# A two-helix minibinder against a bacteriophage protein

The starting design is a 66-residue minibinder with two helices, and it has no confidently predicted pose on its target, a bacteriophage protein from Enterobacteriaceae.

Target sequence: MGLDIYIETQPKNDLNNDASRKKVAYFRKFNALFGWMERNVGEVKNCELLELTMNDICALKAHLMHMNESNCEEYLPTCEGFFFGSQEYDEGYWHDVGELKKLVEELIKNHDFHNNRLTFCAWW

Starting design: QLSDAEQELPVIYEIFLDILYYQFKQAEEGGASEEEVEEAATEAIEVFDDLLQRWRKRHGRRAAAQ

Predicted structure:
Amino acid sequence: MGLDIYIETQPKNDLNNDASRKKVAYFRKFNALFGWMERNVGEVKNCELLELTMNDICALKAHLMHMNESNCEEYLPTCEGFFFGSQEYDEGYWHDVGELKKLVEELIKNHDFHNNRLTFCAWW
Amino acid sequence: QLSDAEQELPVIYEIFLDILYYQFKQAEEGGASEEEVEEAATEAIEVFDDLLQRWRKRHGRRAAAQ
């Protein structure tokens, strides 16, 4: 029914305990983020976790902090997919970009990448 | 006017300084040893180098080589 994106964290010493998994962020039909992950992190498989490193988050921040309405297709292009949502750089796109900026800043300041696994997971 | 590549580079430096600041601050407040502080600094440098390598790949710029 559409692209759902979950970003979650879990203590590395407790990965087999579902109760220790914590939701960090959720995006609905943010297909540009899906595409960014495939180009910059690794293959995105339906319902499968993709680990995000500090390097990945910092690279994402570098793209986000520089992009604007005139260059966004270079840094964070939309992508096509089954029920992935709009291909337009509309109000929904820029809202999601704003939330993503807040997320990456919070992660860089406060997330302990050494002891906790950070993951991206897309459902479509 | 500076190109997109030239304008992005200061952002990369700012990210490096943020990482360095926050990692050192967390280590210092946690009572980290000198070895742990040096490891945090090494990690920040490695992230910065990775950001520069991604930047070069994205813009096709060849760095002045040693």
């Amino acid at each position: 029914m559409g692209l759902d994106i979950y970003i979650e964290t879990q203590p590395k010493n407790d990965l087999n305990n579902d109760a220790s998994r914590k939701k960090v962020a959720y995006f609905r039909k943010f297909n540009a983020l899906f595409g960014w992950m495939e180009r910059n992190v690794g293959e995105v498989k339906n319902c499968e976790l993709l680990e995000l490193t500090m390097n990945d988050i910092c690279a994402l921040k570098a793209h986000l902090m520089h992009m604007n309405e005139s260059n966004c297709e270079e840094y964070l292009p939309t992508c096509e997919g089954f029920f992935f949502g709009s291909q337009e750089y509309d109000e929904g796109y820029w809202h999601d970009v704003g939330e993503l900026k807040k997320l990456v800043e919070e992660l860089i300041k406060n997330h302990d990448f050494h002891n906790n696994r950070l993951t991206f997971c897309a459902w479509w | 006017q500076l190109s997109d590549a030239e304008q992005e580079l200061p952002v990369i430096y700012e990210i490096f300084l943020d990482i360095l600041y926050y990692q050192f601050k967390q280590a210092e407040e946690g009572g980290a040893s000198e070895e742990e502080v040096e490891e945090a600094a090494t990690e920040a440098i490695e992230v910065f180098d990775d950001l520069l390598q991604r930047w070069r790949k994205r813009h096709g710029r060849r760095a002045a080589a040693q």

Every structure and binding outcome described here is computed, not measured. Each candidate is made from the current lead, the best design so far, and compared with it. Target residues are labelled as such; all others belong to the binder.

## Positions across both helices

What happens with Q7→Y in helix 1, together with E43→Q and D50→N in helix 2? The edits are predicted to impair binding. They add an aromatic ring and remove two negative charges, but neither design has a reliable pose, so contacts cannot explain the decline. The starting design remains the current lead.

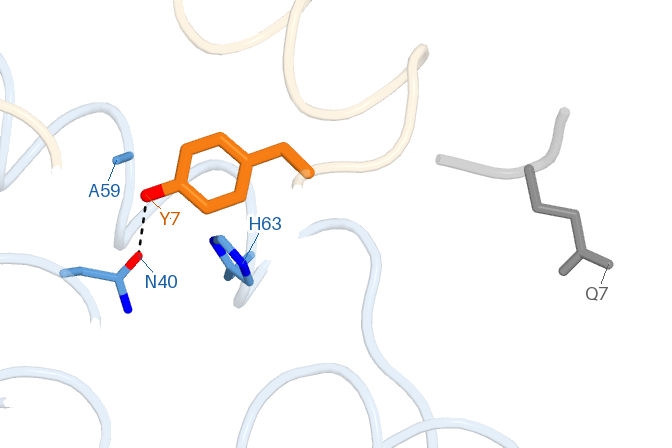
Q7→Y near target N40, A59 and H63, with the old binder laid onto the new pose; the old side chain is gray, the new one orange and the target's residues blue. Throughout, dashed lines are the polar contacts of just the one model drawn; the description keeps to bonds found in a majority of the models.

How does R58→F, late in helix 2, fare? Computed binding goes up sharply, and this candidate becomes the current lead. A well-defined pose appears, with F58 resting against target H63 and Y75. A flat, nonpolar ring probably suits those aromatic side chains better than a flexible, charged arginine does.

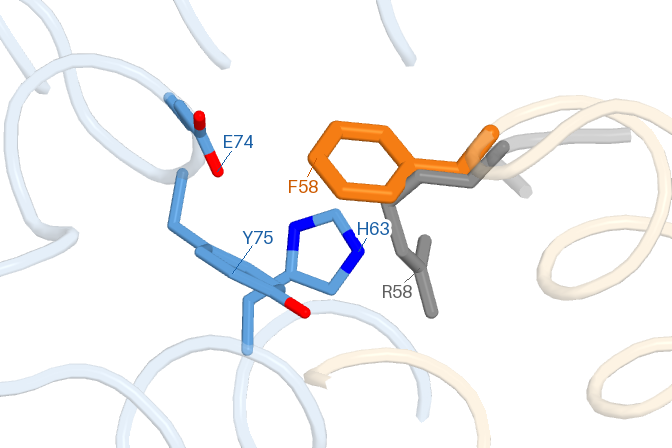
R58→F with target H63, E74 and Y75.

What does Q26→K do in helix 1? Predicted binding is essentially unchanged, and the edit is not kept. Q26 only grazes target K109, and lysine brushes target K109, N110 and H111 just as lightly. A new hydrogen bond from Y22 to target E105 brings no evident benefit. Position 26 seems to lie at a tolerant rim.

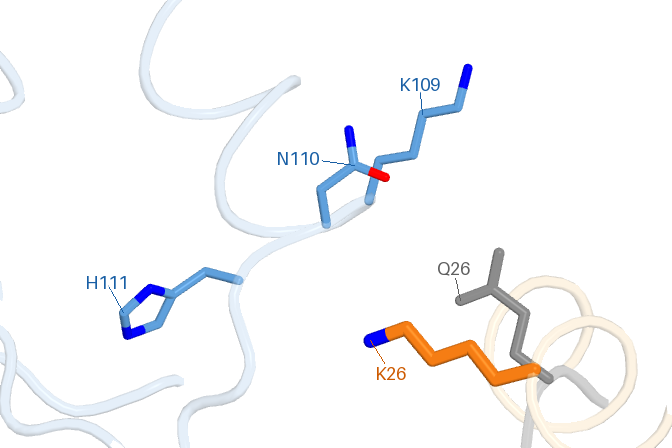
Q26→K with target K109, N110 and H111.

## The start of helix 1 and positions beyond it

What follows from combining D4→E, E8→R and V11→F? Computed binding drops steeply, so the current lead stays. In that lead, D4 hydrogen-bonds to target H66 and N71, E8 lies against target H66 and hydrogen-bonds to target Y75, and V11 touches target A62. The candidate has no dependable pose. Reversing the charge at 8 or crowding position 11 could be responsible, but the edits cannot be separated here.

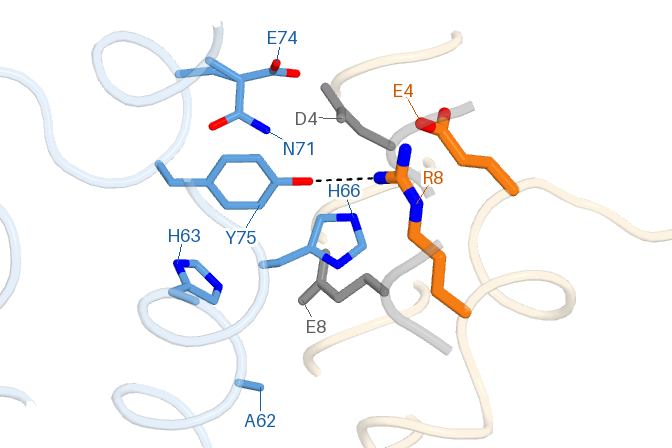
E8→R and D4→E with target H66, N71, E74 and Y75.

And if D4→E is paired with F58→N? The pair is predicted to impair binding severely and is discarded. The pose becomes uncertain again. D4→E merely lengthens an acid, whereas F58→N replaces the ring lying against target H63 and Y75 with a small polar amide. Since phenylalanine first established the pose, its removal is the likelier cause.

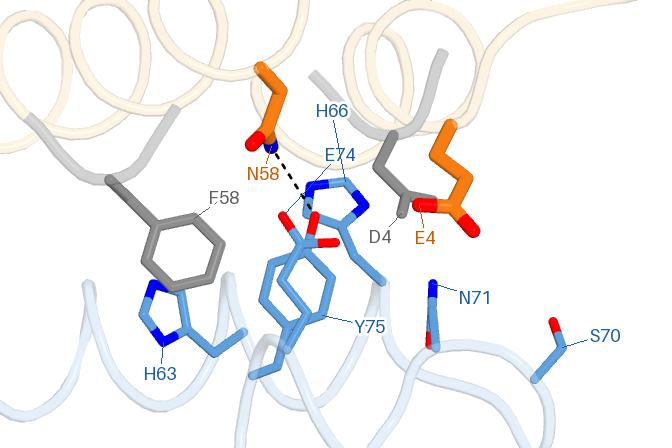
D4→E and F58→N with target H63, H66, N71 and Y75.

What comes of E8→S, I15→V and Y22→D, spread along helix 1? Computed binding goes down a long way, and none is adopted. In the current lead, I15 nestles against target C58, K61 and A62, while Y22 leans on target K109. All three replacements are smaller, and the pose is no longer secure. Serine may not reach target Y75, and aspartate offers little nonpolar surface, but no single edit can be blamed.

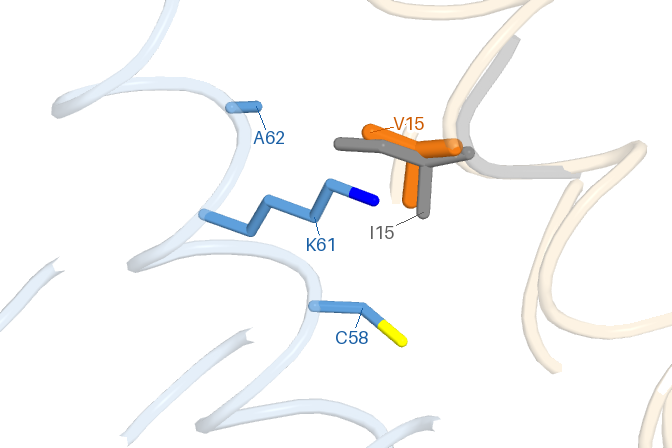
I15→V with target C58, K61 and A62.

How do D4→E and I15→V behave together? They are predicted to improve binding, and both pass into the current lead. E4 keeps the hydrogen bonds to target H66 and N71 and adds one to target Y75, plausibly through its longer reach, although it stays near the like charge of target E74. V15 covers the same patch as isoleucine. Meanwhile, E8 settles against target Y75, V11 against target H66 and I19 against target I108.

Neither edit can claim the gain alone. Their success together does suggest that the accompanying edits caused the earlier losses.

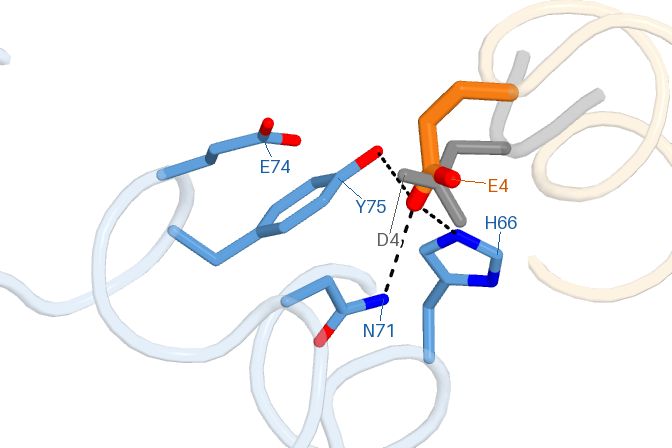
D4→E with target H66, N71, E74 and Y75.

What is the effect of E4→V and E8→R with R54→Y in helix 2? Predicted binding falls heavily, and the candidate is set aside. Valine cannot make the hydrogen bonds of E4, and arginine reverses the charge of E8. R54 forms a salt bridge with target D56, hydrogen-bonds to the backbone of target N40 and rests on target A59; tyrosine cannot supply its charge. Any of these changes might explain why no trustworthy pose remains.

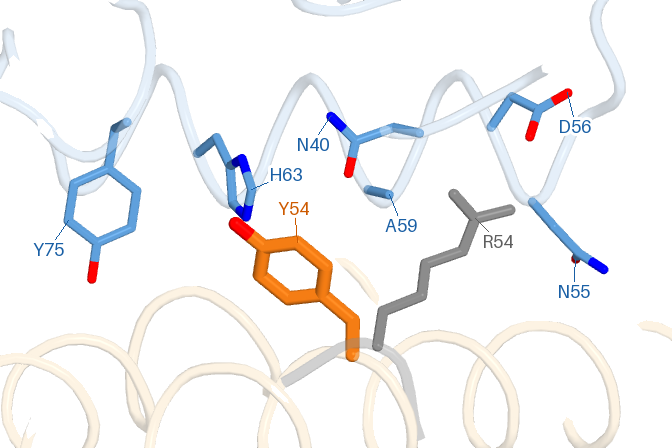
R54→Y near target N40, D56 and A59, with the variant laid onto the earlier design's pose.

## The end of helix 2

What does R62→Y do alone? It is predicted to impair binding greatly and is not kept. R62 forms a salt bridge with target E74, which a neutral tyrosine cannot replace, and the pose becomes unreliable. Either the missing charge or the bulky ring could account for this.

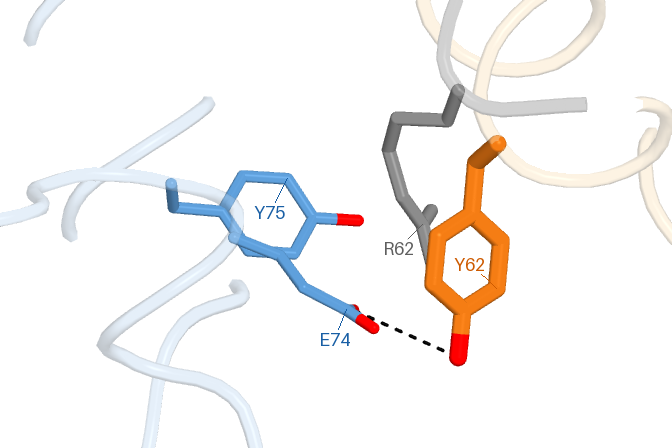
R62→Y with target E74 and Y75.

What about R62→K? Computed binding holds about level, and the current lead retains arginine. Lysine preserves the salt bridge with target E74. Taken with the tyrosine result, this suggests that the position needs a positive charge on a flexible side chain, which either basic residue provides.

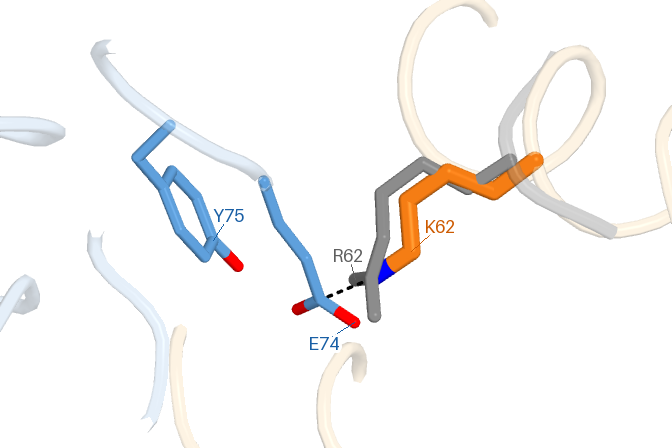
R62→K with target E74 and Y75.

## The length of helix 1 and the middle of helix 2

How do E8→H and V11→T fare? Computed binding goes down markedly, and both are rejected. Each new side chain hydrogen-bonds to target H66, and T11 keeps valine's packing against target A62, M65 and H66. Farther along, Y22 gains contact with target I108, and Q23 bonds to the backbone of target I108 and H111.

However, position 8 loses target Y75, and E4 lets go of target H66 and N71. The new contacts apparently cannot make up for disturbing this polar network.

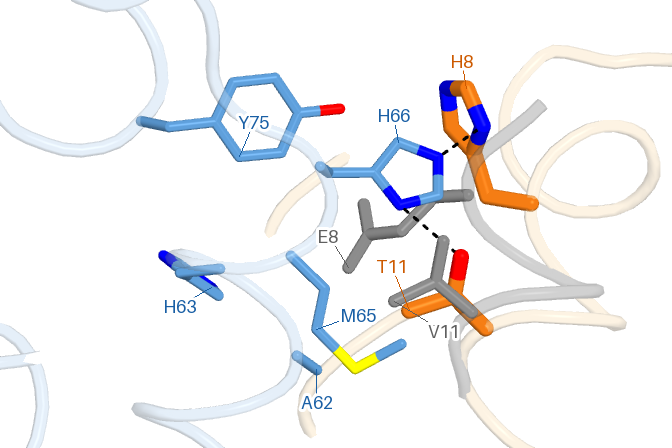
V11→T and E8→H with target A62, M65, H66 and Y75.

What happens with Y22→V? The prediction shows little change in binding, so tyrosine stays. Valine still lies against target K109, suggesting that a modest nonpolar surface is enough here. Elsewhere, E4 loses its packing on target H66 but keeps its hydrogen bonds, and D18 is no longer close to the like charge of target E105.

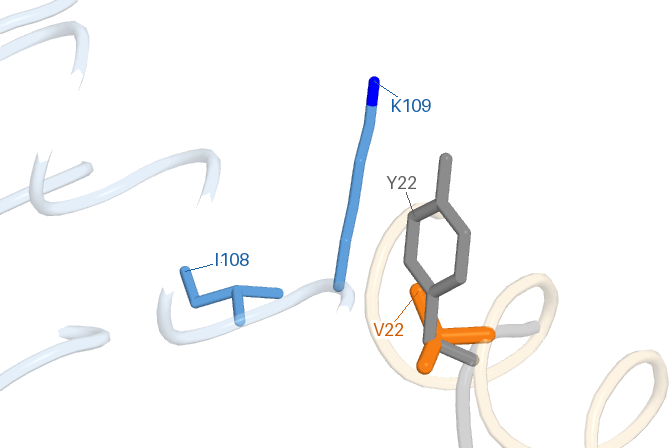
Y22→V with target I108 and K109.

What results from D18→E and I19→L, with I45→E in helix 2? Computed binding goes up, and the current lead takes all three. E18 keeps the salt bridge to target K61, adds packing against target I108 and is no longer close to target E105. Its extra methylene may place the charge more comfortably.

L19 retains contact with target M54 and C58 but gives up target I108, while V47 gains contact with target N55. Position 45 has no consistent target contact before or after. The benefit belongs to the set, since none of these edits is tested alone.

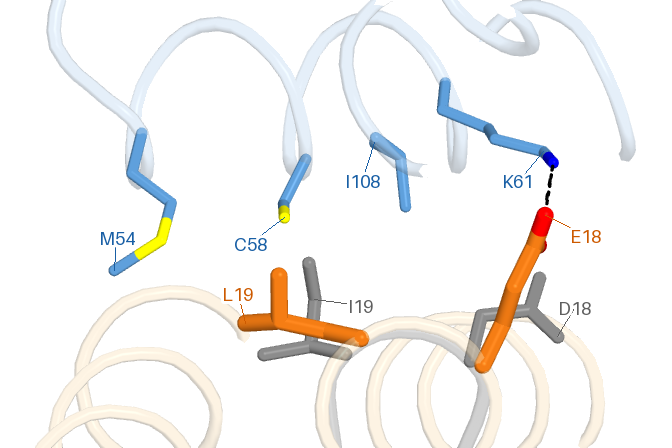
I19→L and D18→E with target M54, C58, K61 and I108.

## Binder positions 8 and 11

How do E8→H and V11→T behave on this updated lead? They are again predicted to impair binding severely, and the lead stands. This time the candidate has no reliable pose at all. The changes farther along the binder evidently do not compensate for replacing E8 beside target H66 and Y75, and V11 beside target A62, M65 and H66.

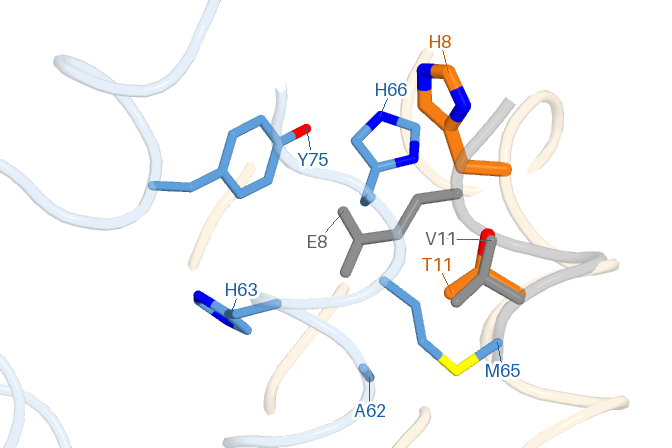
V11→T and E8→H with target A62, M65, H66 and Y75.

What does V11→T do by itself? Computed binding drops sharply, so valine stays. Threonine has nearly the same shape but carries a hydroxyl in place of a methyl. It still touches target A62 and M65, yet loses target H66, and E4 again detaches from target H66 and N71. R62 gains a hydrogen bond to target Y75 without rescuing the result. A nonpolar side chain at 11 may help hold this end of the helix in place.

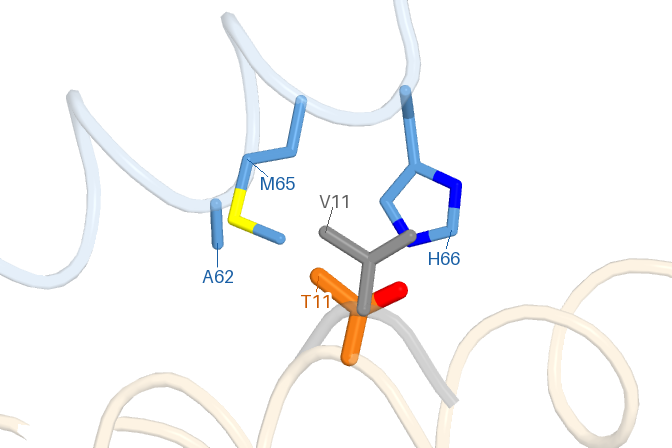
V11→T with target A62, M65 and H66.

And E8→I by itself? A large loss of binding is predicted, and glutamate is retained. Isoleucine still lies against target H66 but loses both the packing and the hydrogen bond with target Y75. Once more, E4 parts from target H66 and N71. Nonpolar bulk seems a poor substitute for glutamate's reach and hydrogen-bonding tip.

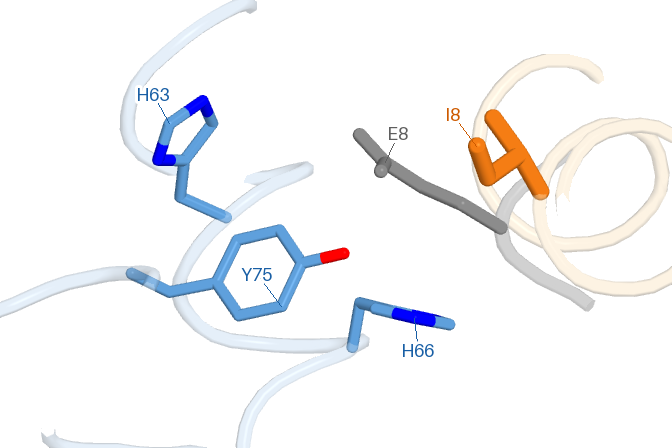
E8→I with target H63, H66 and Y75.

## The whole interface

The best design overall carries D4→E, I15→V, D18→E, I19→L, I45→E and R58→F. It has a confident modelled interface and is predicted to bind far better than the starting design.

Final design: QLSEAEQELPVIYEVFLELLYYQFKQAEEGGASEEEVEEAATEAEEVFDDLLQRWRKFHGRRAAAQ

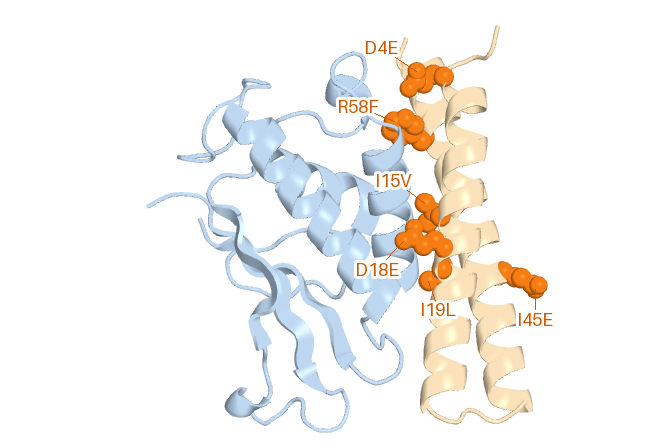
The final complex, with the target pale blue, the binder pale orange and side chains that differ from the start as orange spheres.

On helix 2, the predictions favor an aromatic ring at 58 against target H63 and Y75, and arginine or lysine at 62 opposite target E74. Both are supported by single edits. R54 pairs with target D56, although its importance is not tested separately.

On helix 1, they favor glutamates at 4 and 8, hydrogen-bonding within the patch formed by target H66, N71 and Y75, with a small nonpolar valine at 11. V15 and L19, joined by V47 and L51 from helix 2, pack around target C58, while E18 pairs with target K61. Positions 22 and 26, near target K109, appear more forgiving.

The predictions argue against removing the ring at 58, putting tyrosine at 62, making 11 polar or replacing the glutamate at 8. Above all, they disfavor edits that break the hydrogen bonds from E4 to target H66 and N71, even when new ones form elsewhere.